# Reading a nanobody interface on lactose transporter subunit IIA

The target is subunit IIA of a bacterial lactose-specific phosphotransferase system, which couples sugar uptake to phosphorylation. The site is a largely helical surface mixing hydrophobic and polar side chains.

Target sequence: MEKYEQIAFQIISNVGMAKSTFMEAISKSKEGNYTDADNLLKEGNQYLIDGHKVHKDLIQEEAKGESIPMNLLLVHAEDQLMSSEIIKEMAKELIYIHKHYKNN

Starting nanobody: QVQLVESGGGLVQAGGSLRLSCAASGFTFKINAMWWYRQAPGKEREWVAAIFISDGFKWYADSVKGRFTISRDNAKNTVYLQMNSLKPEDTAVYYCNVGTPIPGGPLPEYWGQGTQVTVSA

Folding the sequences together gives this model.
């Protein structure tokens, strides 16, 4: 198993946990539990930060002229990293909506 | 308490097929993946296949690509391994697990009994 497969698994795992945690934050805001929702946003963001740290190592290897084999696993890691950033922003907006419009 | 119950093993001739099942329960942590390992007599446990829960993405060890298919049942916390074109080299006890798979990394602390797969020539 190549080091790039291990890197890809680490990225996918961290960003997958981030996505799941952001979705849970939205769910808590629907229930009116805004304290838990905000805490889950922070938790999810930490997973996303950890995923970016792993991804940075891959970028540094390519910048040094390493030939990085592009396979579906690495493509998946890249698309999940981007999709998790989008989900984070959507979670923030949905929590804001539930928090500020539910009682008005 | 984590419980992992593998089933579906058996004796089969080379070229045959088997479908393994795993029921996972009792975990108190978030999981992102379900996966299969195997251990042949006298060898270390090796990773076989993984499925990521968030998006259903699947990945396989080179030794089983094209022959094995991992899948799961969203409603039952159950993971399956469809094994086709079986070879004597696939003879092993098969184990499932949950969590974040790291090929070549530390093995999980908890394991089920496993299910024996024996492939005769």
């Amino acid at each position: 198993m190549e080091k790039y497969e291990q890197i890809a698994f680490q990225i996918i795992s961290n960003v997958g946990m981030a996505k799941s945690t952001f979705m849970e934050a939205i769910s808590k805001s629907k229930e009116g539990n805004y304290t838990d929702a905000d805490n889950l946003l922070k938790e999810g963001n930490q997973y996303l930060i950890d995923g970016h740290k792993v991804h940075k190592d891959l970028i540094q290897e390519e910048a040094k002229g390493e030939s990085i084999p592009m396979n579906l696993l690495l493509v998946h890691a890249e698309d999940q990293l981007m999709s998790s950033e989008i989900i984070k922003e959507m979670a923030k907006e949905l929590i804001y909506i539930h928090k500020h419009y539910k009682n008005n | 308490q984590v419980q992992l119950v593998e089933s579906g093993g058996g004796l089969v001739q080379a070229g045959g097929s088997l479908r393994l099942s795993c029921a996972a329960s009792g975990f108190t942590f978030k999981i992102n993946a379900m996966w299969w390992y195997r251990q042949a007599p006298g060898k270390e446990r090796e990773w076989v296949a993984a499925i990521f829960i968030s998006d259903g993405f699947k990945w396989y060890a080179d030794s089983v690509k094209g022959r094995f298919t991992i899948s799961r049942d969203n409603a039952k916390n159950t993971v399956y391994l469809q094994m086709n074109s079986l070879k004597p080299e696939d003879t092993a006890v098969y184990y499932c697990n949950v969590g974040t798979p790291i090929p070549g990394g530390p093995l999980p602390e908890y394991w089920g009994q496993g299910t024996q797969v024996t492939v005769s020539a």

All structures and binding effects here are computed, and none has been tested by experiment. Numbering runs sequentially along each chain, with no antibody scheme. Substitutions are always in the binder, and each variant is compared with its parent, the best design so far.

## 1. p.Thr100Asn

Problem: Would p.Thr100Asn change how the binder is predicted to bind?

Solution: Yes, it is predicted to bind more strongly, and this variant becomes the parent. In CDR3, Thr100 rests against target Ser13, whereas Asn100 only grazes it. Asparagine is more polar and lacks threonine's beta branch, but the looser contact does not explain the gain.

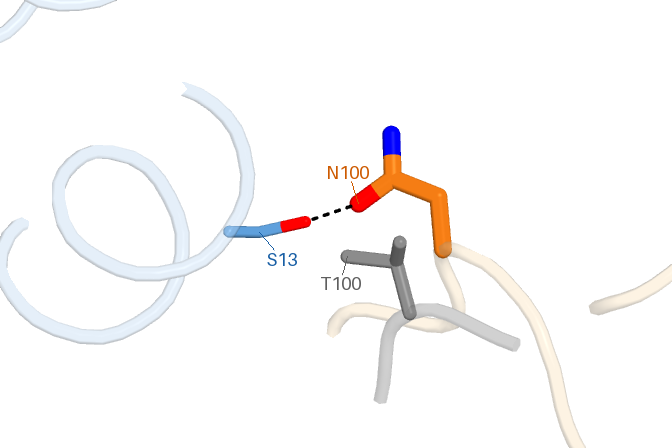
Close-up of p.Thr100Asn by target Ser13, with the old side chain gray, the new one orange and target residues blue. The close-ups each come from a single predicted structure, whose polar contacts are dashed; some don't hold up in repeat predictions, and the text doesn't count them.

## 2. p.Ser54Thr/p.Phe57Asn

Problem: Is p.Ser54Thr/p.Phe57Asn a stronger or weaker predicted binder than the parent?

Solution: Much weaker, with no reliable modelled complex. In the parent's CDR2, Ser54 skims target Gly16, and Phe57 lies against target Leu73 and His76. A small amide would cover that patch poorly, though the two substitutions cannot be judged separately.

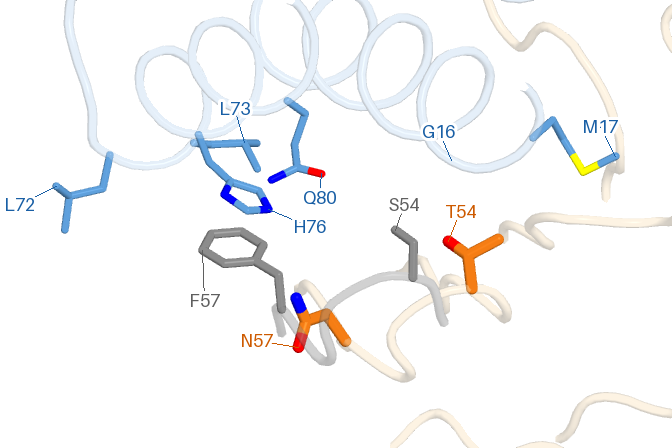
p.Ser54Thr/p.Phe57Asn with target Gly16, Met17, Leu73 and His76.

## 3. p.Phe57Leu/p.Asn100Tyr

Problem: Does p.Phe57Leu/p.Asn100Tyr help, hurt or leave predicted binding alone?

Solution: It hurts badly, leaving the binder's placement uncertain. Leucine keeps position 57 hydrophobic but removes the flat ring facing target Leu73 and His76. Tyrosine adds bulk where Asn100 just reaches target Ser13. Either could contribute.

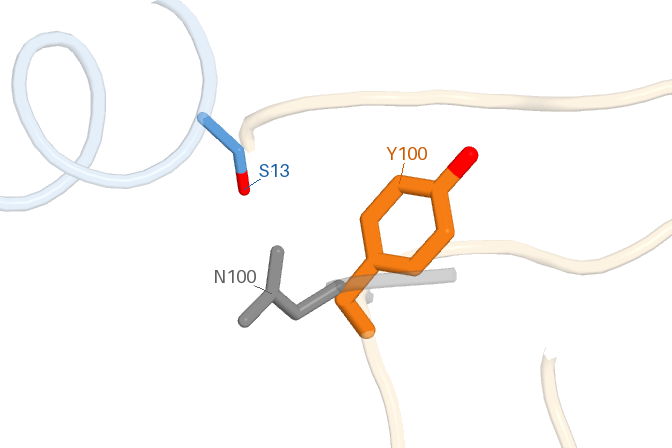
p.Asn100Tyr overlaid on the parent complex near target Ser13.

## 4. p.Phe52Ile/p.Asp55His

Problem: Is p.Phe52Ile/p.Asp55His likely to gain or lose affinity?

Solution: It is predicted to lose a great deal, and no dependable complex emerges. The parent's Phe52 nestles against target Phe9 and Ile12, while Asp55 hydrogen-bonds to target His76. This pair removes both an aromatic ring and a carboxylate from CDR2, so the cause stays ambiguous.

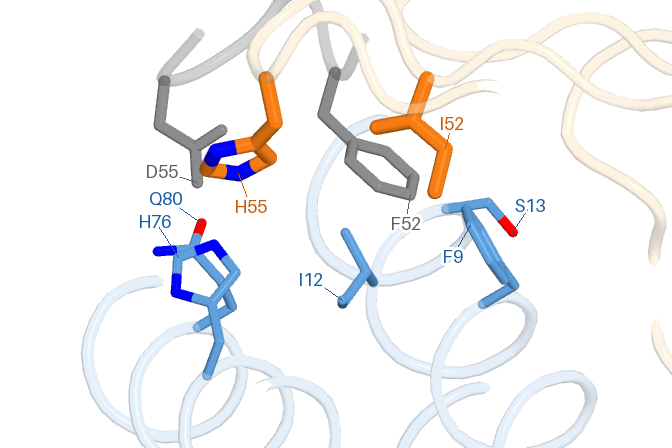
p.Phe52Ile/p.Asp55His with target Phe9, Ile12, Ser13 and His76.

## 5. p.Gly104Asp

Problem: After p.Gly104Asp, is the binder expected to attach better?

Solution: No, about as before, so the parent stays. Glycine and aspartate at this CDR3 position both only brush target Gln6. The added charge probably sits at the rim, where water can surround it.

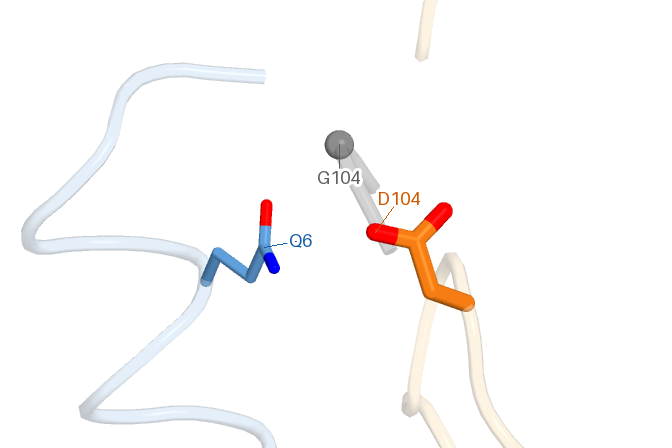
p.Gly104Asp near target Gln6, with the parent overlaid on the variant complex.

## 6. p.Phe57Ser/p.Trp59Met

Problem: How does p.Phe57Ser/p.Trp59Met affect predicted recognition?

Solution: Recognition suffers severely, and the model finds no convincing arrangement. The parent's Trp59 hydrogen-bonds to target Glu5 and covers target Phe9 and Leu73, with Phe57 alongside. Losing both rings plausibly strips away much of the hydrophobic contact, and methionine cannot replace the indole's hydrogen bond.

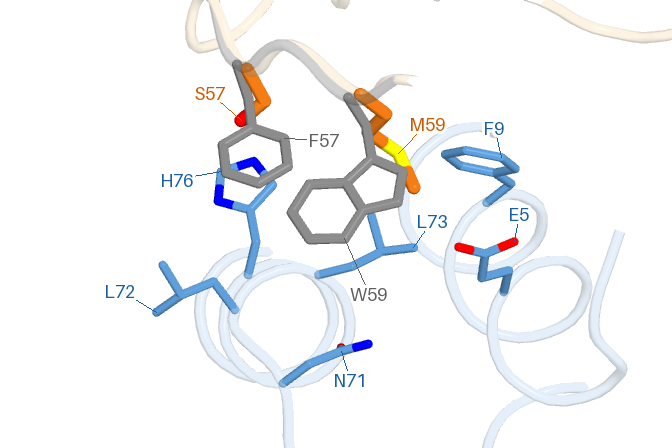
p.Phe57Ser/p.Trp59Met overlaid on the parent complex, with target Glu5, Phe9, Leu73 and His76.

## 7. p.Phe57Tyr/p.Pro103Lys

Problem: Would p.Phe57Tyr/p.Pro103Lys make any difference to modelled binding?

Solution: Essentially none, and it is not kept. Tyr57 preserves the ring against target Leu73 and His76 and adds a hydrogen bond to the target's Leu72 backbone. In CDR3, Lys103 trades proline's contact with target Met1 and Phe9 for a backbone hydrogen bond to target Gln10.

Elsewhere, binder Ser54 settles against target Gly16, binder Pro101 engages target Asn14 and Met17, and binder Ile102 leaves target Gln10. Gains and losses may cancel.

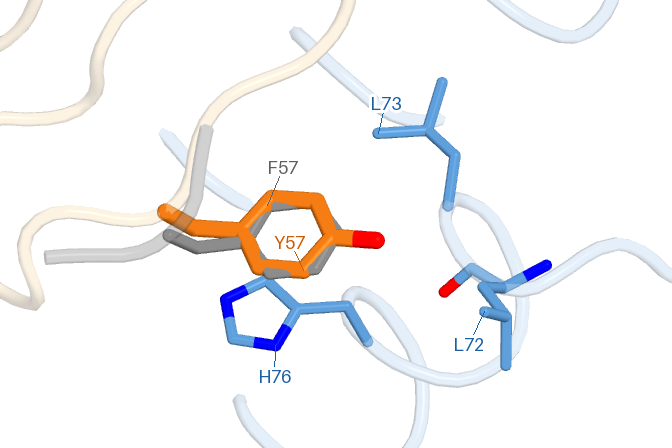
p.Phe57Tyr with target Leu72, Leu73 and His76.

## 8. p.Asp55Tyr/p.Ile102Thr

Problem: Does p.Asp55Tyr/p.Ile102Thr give a stronger or weaker binder in the model?

Solution: A far weaker one, without a trustworthy complex. A large neutral ring replaces the carboxylate that bonds to target His76, and a smaller polar residue replaces the isoleucine leaning on target Gln10. This pair alone cannot show which matters more.

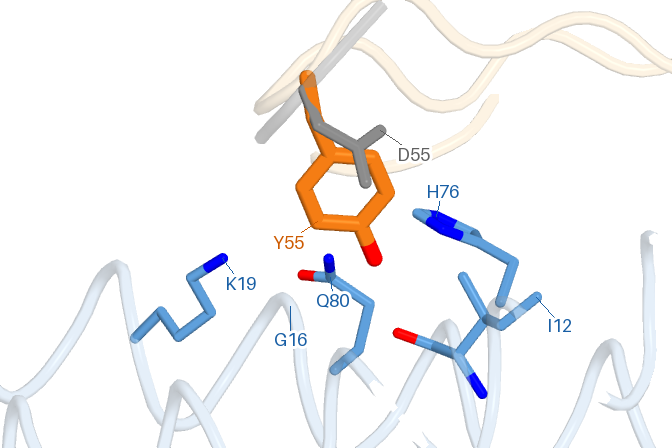
p.Asp55Tyr with target Lys19, His76 and Gln80.

## 9. p.Asp55Tyr

Problem: Is p.Asp55Tyr alone predicted to be helpful, harmful or neutral?

Solution: Very harmful, again with no settled placement. The substitution at 55 is therefore enough for a large predicted loss without Thr102. Tyrosine can hydrogen-bond, but its hydroxyl probably reaches too far to take over aspartate's link to target His76.

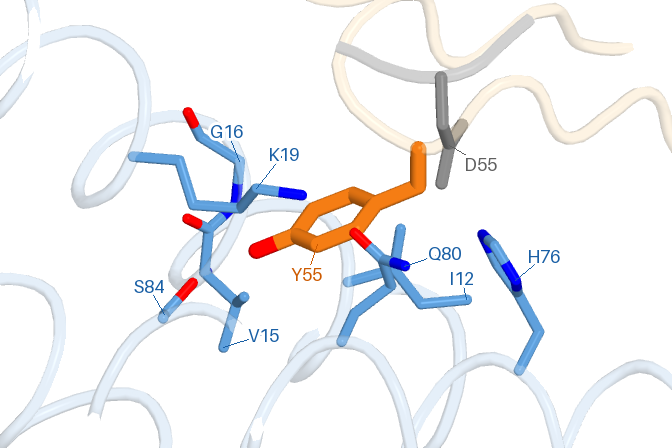
p.Asp55Tyr overlaid on the parent complex, with target Lys19, His76 and Gln80.

## 10. p.Ile31Thr/p.Asp55Gln

Problem: Should p.Ile31Thr/p.Asp55Gln be expected to gain or lose affinity?

Solution: A large loss is expected, and the complex cannot be modelled reliably. Ile31 in CDR1 has no consistent target contact, which points suspicion at Gln55 without isolating it. Glutamine is polar, but longer than aspartate and uncharged, so it may pair poorly with target His76.

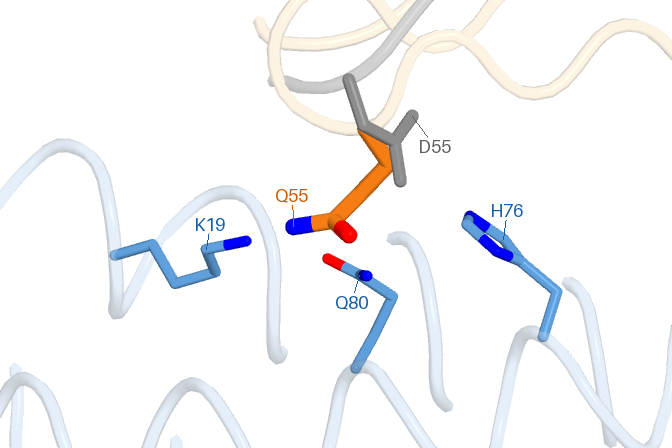
p.Asp55Gln overlaid on the parent complex, with target Lys19, His76 and Gln80.

## 11. p.Trp35Tyr/p.Ile102Leu

Problem: With p.Trp35Tyr/p.Ile102Leu, does the modelled binder attach better than before?

Solution: No, about equally well, and the parent stands. Trp35 in CDR1 presses on target Phe9, while the smaller Tyr35 only skims target Phe9 and Ser13. Leu102 keeps isoleucine's contact with target Gln10 and also reaches target Gln6. These changes may offset each other, or both may be minor.

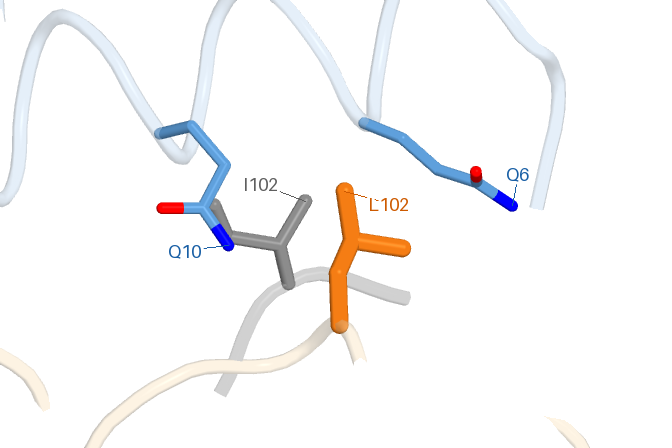
p.Ile102Leu with target Gln6 and Gln10, the parent overlaid on the variant complex.

## 12. p.Asp55Phe

Problem: What does p.Asp55Phe do to predicted recognition?

Solution: Recognition falls sharply, with no credible bound arrangement. Phenylalanine has no polar group to keep the hydrogen bond to target His76. Every replacement so far at 55 is both larger than aspartate and without its negative charge, so size, charge or both could matter.

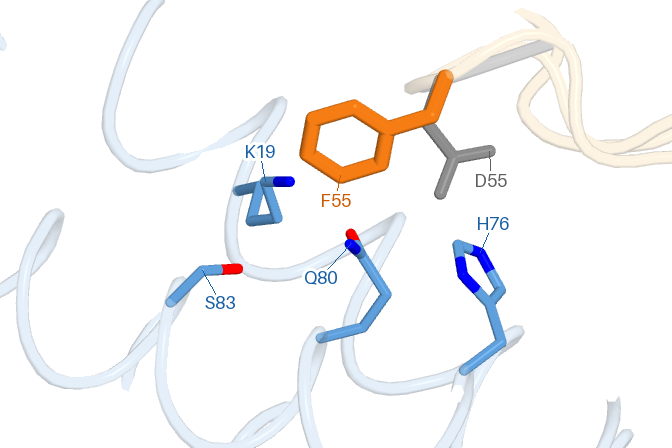
p.Asp55Phe overlaid on the parent complex, with target Lys19, His76, Gln80 and Ser83.

## 13. p.Asn100Tyr

Problem: Would p.Asn100Tyr alone alter predicted binding?

Solution: Yes, it weakens it. Where Asn100 grazes target Ser13, Tyr100 reaches over to target Met17, and binder Ile102 loses its hold on target Gln10. The ring may gain its contact by displacing the loop. The drop is smaller than in variant 3, suggesting that Leu57 adds to the damage there.

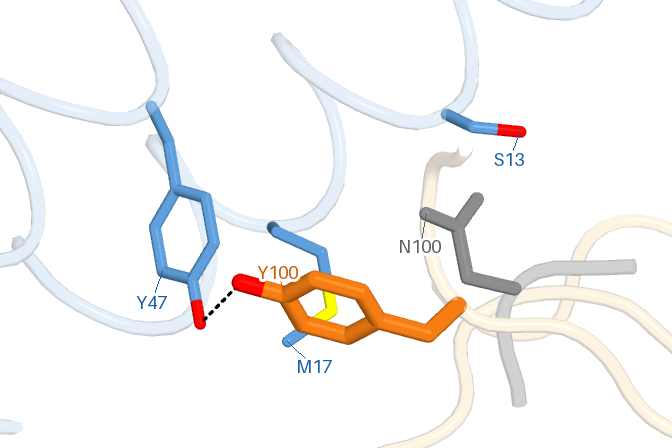
p.Asn100Tyr with target Ser13, Met17 and Tyr47.

## 14. p.Phe57Glu

Problem: Is p.Phe57Glu predicted to be stronger or weaker than the parent?

Solution: Far weaker, with no dependable placement. This isolates position 57, swapping the ring against target Leu73 and His76 for a charge that is costly to bury beside leucine. Only phenylalanine and tyrosine appear here in well-modelled complexes, which suggests a need for an aromatic face.

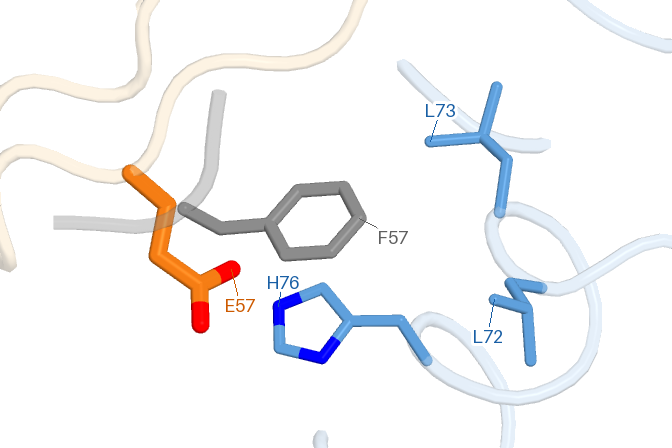
p.Phe57Glu with target Leu72, Leu73 and His76.

## 15. p.Ile102Gly/p.Pro103Arg

Problem: Does p.Ile102Gly/p.Pro103Arg help, hurt or do neither in the model?

Solution: It helps, and becomes the parent. Ile102's contact with target Gln10 gives way to Gly102 brushing target Gln10 and Asn14. Pro103 lay against target Met1 and Phe9, while Arg103 only just reaches target Ser13.

CDR2 meanwhile gains contacts: binder Ser54 with target Gly16, Phe57 with target Ile12, and Trp59 with target Asn71. A more flexible CDR3 may let CDR2 seat more closely, though neither substitution can be credited alone.

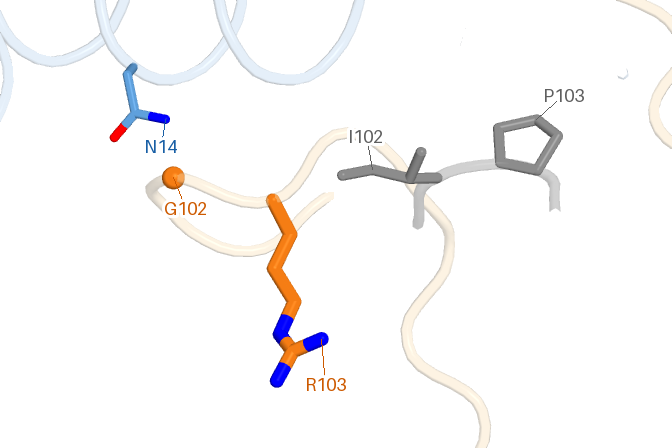
p.Ile102Gly/p.Pro103Arg near target Asn14, with the parent overlaid on the variant complex.

## 16. p.Gly104Tyr

Problem: Is p.Gly104Tyr likely to raise or lower predicted affinity?

Solution: It is likely to lower it. Gly104 lightly touches target Phe9 and Gln10, whereas Tyr104 lies across target Met1, Gln6 and Gln10. Binder Asn32 also shifts its hydrogen bond from the backbone of target Ser13 to the side chain. The contacts do not clearly explain the loss, but since aspartate is tolerated in the earlier parent, bulk is a plausible cause.

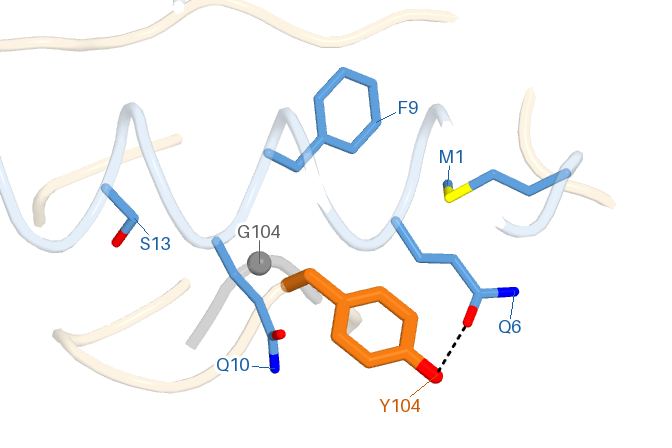
p.Gly104Tyr with target Met1, Gln6, Phe9, Gln10 and Ser13.

## 17. p.Ala33Ser/p.Ser54Asp

Problem: After p.Ala33Ser/p.Ser54Asp, is the binder predicted to attach better?

Solution: Yes, far better, and this becomes the parent. Position 33 in CDR1 makes no lasting target contact either way. Asp54 keeps serine's contact with target Gly16 and adds hydrogen bonds to target Ser20 and the target's Met17 backbone. Binder Asn32 and the Gly102 backbone also gain hydrogen bonds to target Ser13.

In exchange, Asn32 leaves target Met17, and Trp59 releases target Glu5 and Asn71. The short carboxylate at 54 looks like the main contributor, but an indirect effect of Ser33 cannot be excluded.

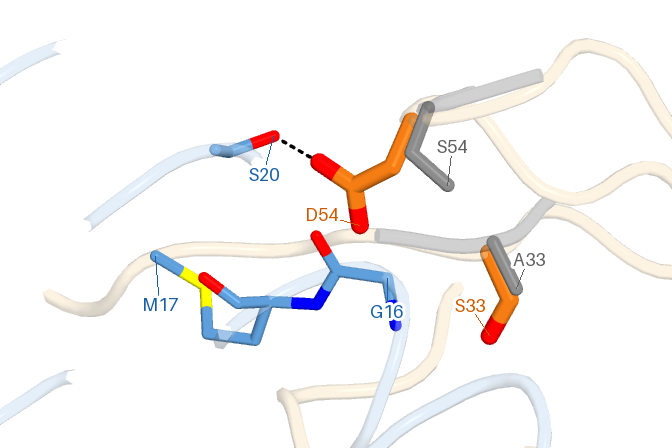
p.Ala33Ser/p.Ser54Asp with target Gly16, Met17 and Ser20.

## 18. p.Asn32His

Problem: What effect is p.Asn32His expected to have on recognition?

Solution: Recognition suffers greatly, and no reliable complex forms in the model. The parent's Asn32 in CDR1 hydrogen-bonds to both the backbone and side chain of target Ser13. Histidine's bulkier ring probably cannot match the amide's geometry so close to the helix.

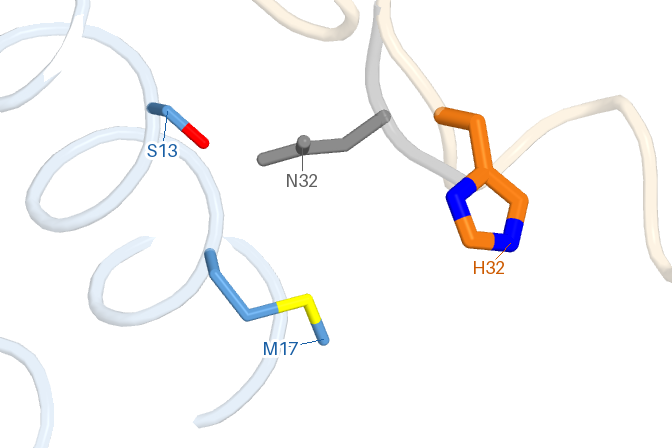
p.Asn32His overlaid on the parent complex, with target Ser13 and Met17.

## What the target wants

The best design is variant 17, carrying p.Ala33Ser/p.Ser54Asp/p.Thr100Asn/p.Ile102Gly/p.Pro103Arg. Its interface is modelled with confidence, and it is predicted to bind far better than the start.

Final nanobody: QVQLVESGGGLVQAGGSLRLSCAASGFTFKINSMWWYRQAPGKEREWVAAIFIDDGFKWYADSVKGRFTISRDNAKNTVYLQMNSLKPEDTAVYYCNVGNPGRGGPLPEYWGQGTQVTVSA

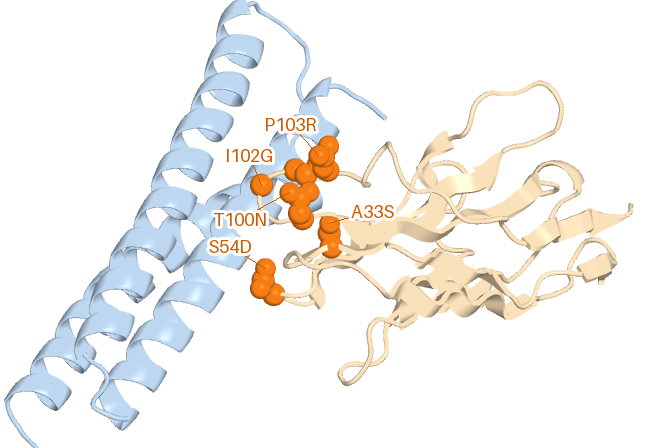
The whole final complex, with the target pale blue, the binder pale orange and side chains that differ from the start as orange spheres.

The predictions favor aromatic cover for the target's hydrophobic patch. Binder Trp35, framework Trp47, Phe52 and Trp59 gather around target Phe9, while Phe57 covers target Ile12, Leu73 and His76. The case for a ring is clearest at 57.

Around that patch, they favor short polar side chains: binder Asp55 for target His76, Asn32 for target Ser13, and Asp54 for target Ser20 and the Met17 backbone. Binder Lys30 forms a salt bridge with target Glu24, though its importance is untested.

In CDR3, the models favor asparagine at 100 and the Gly102–Arg103 pair, with Pro101 resting on target Met17 and Tyr47. They argue against removing the ring at 57, replacing Asp55 or Asn32 with larger residues, and adding tyrosine at 100 or 104, even where it makes new contacts.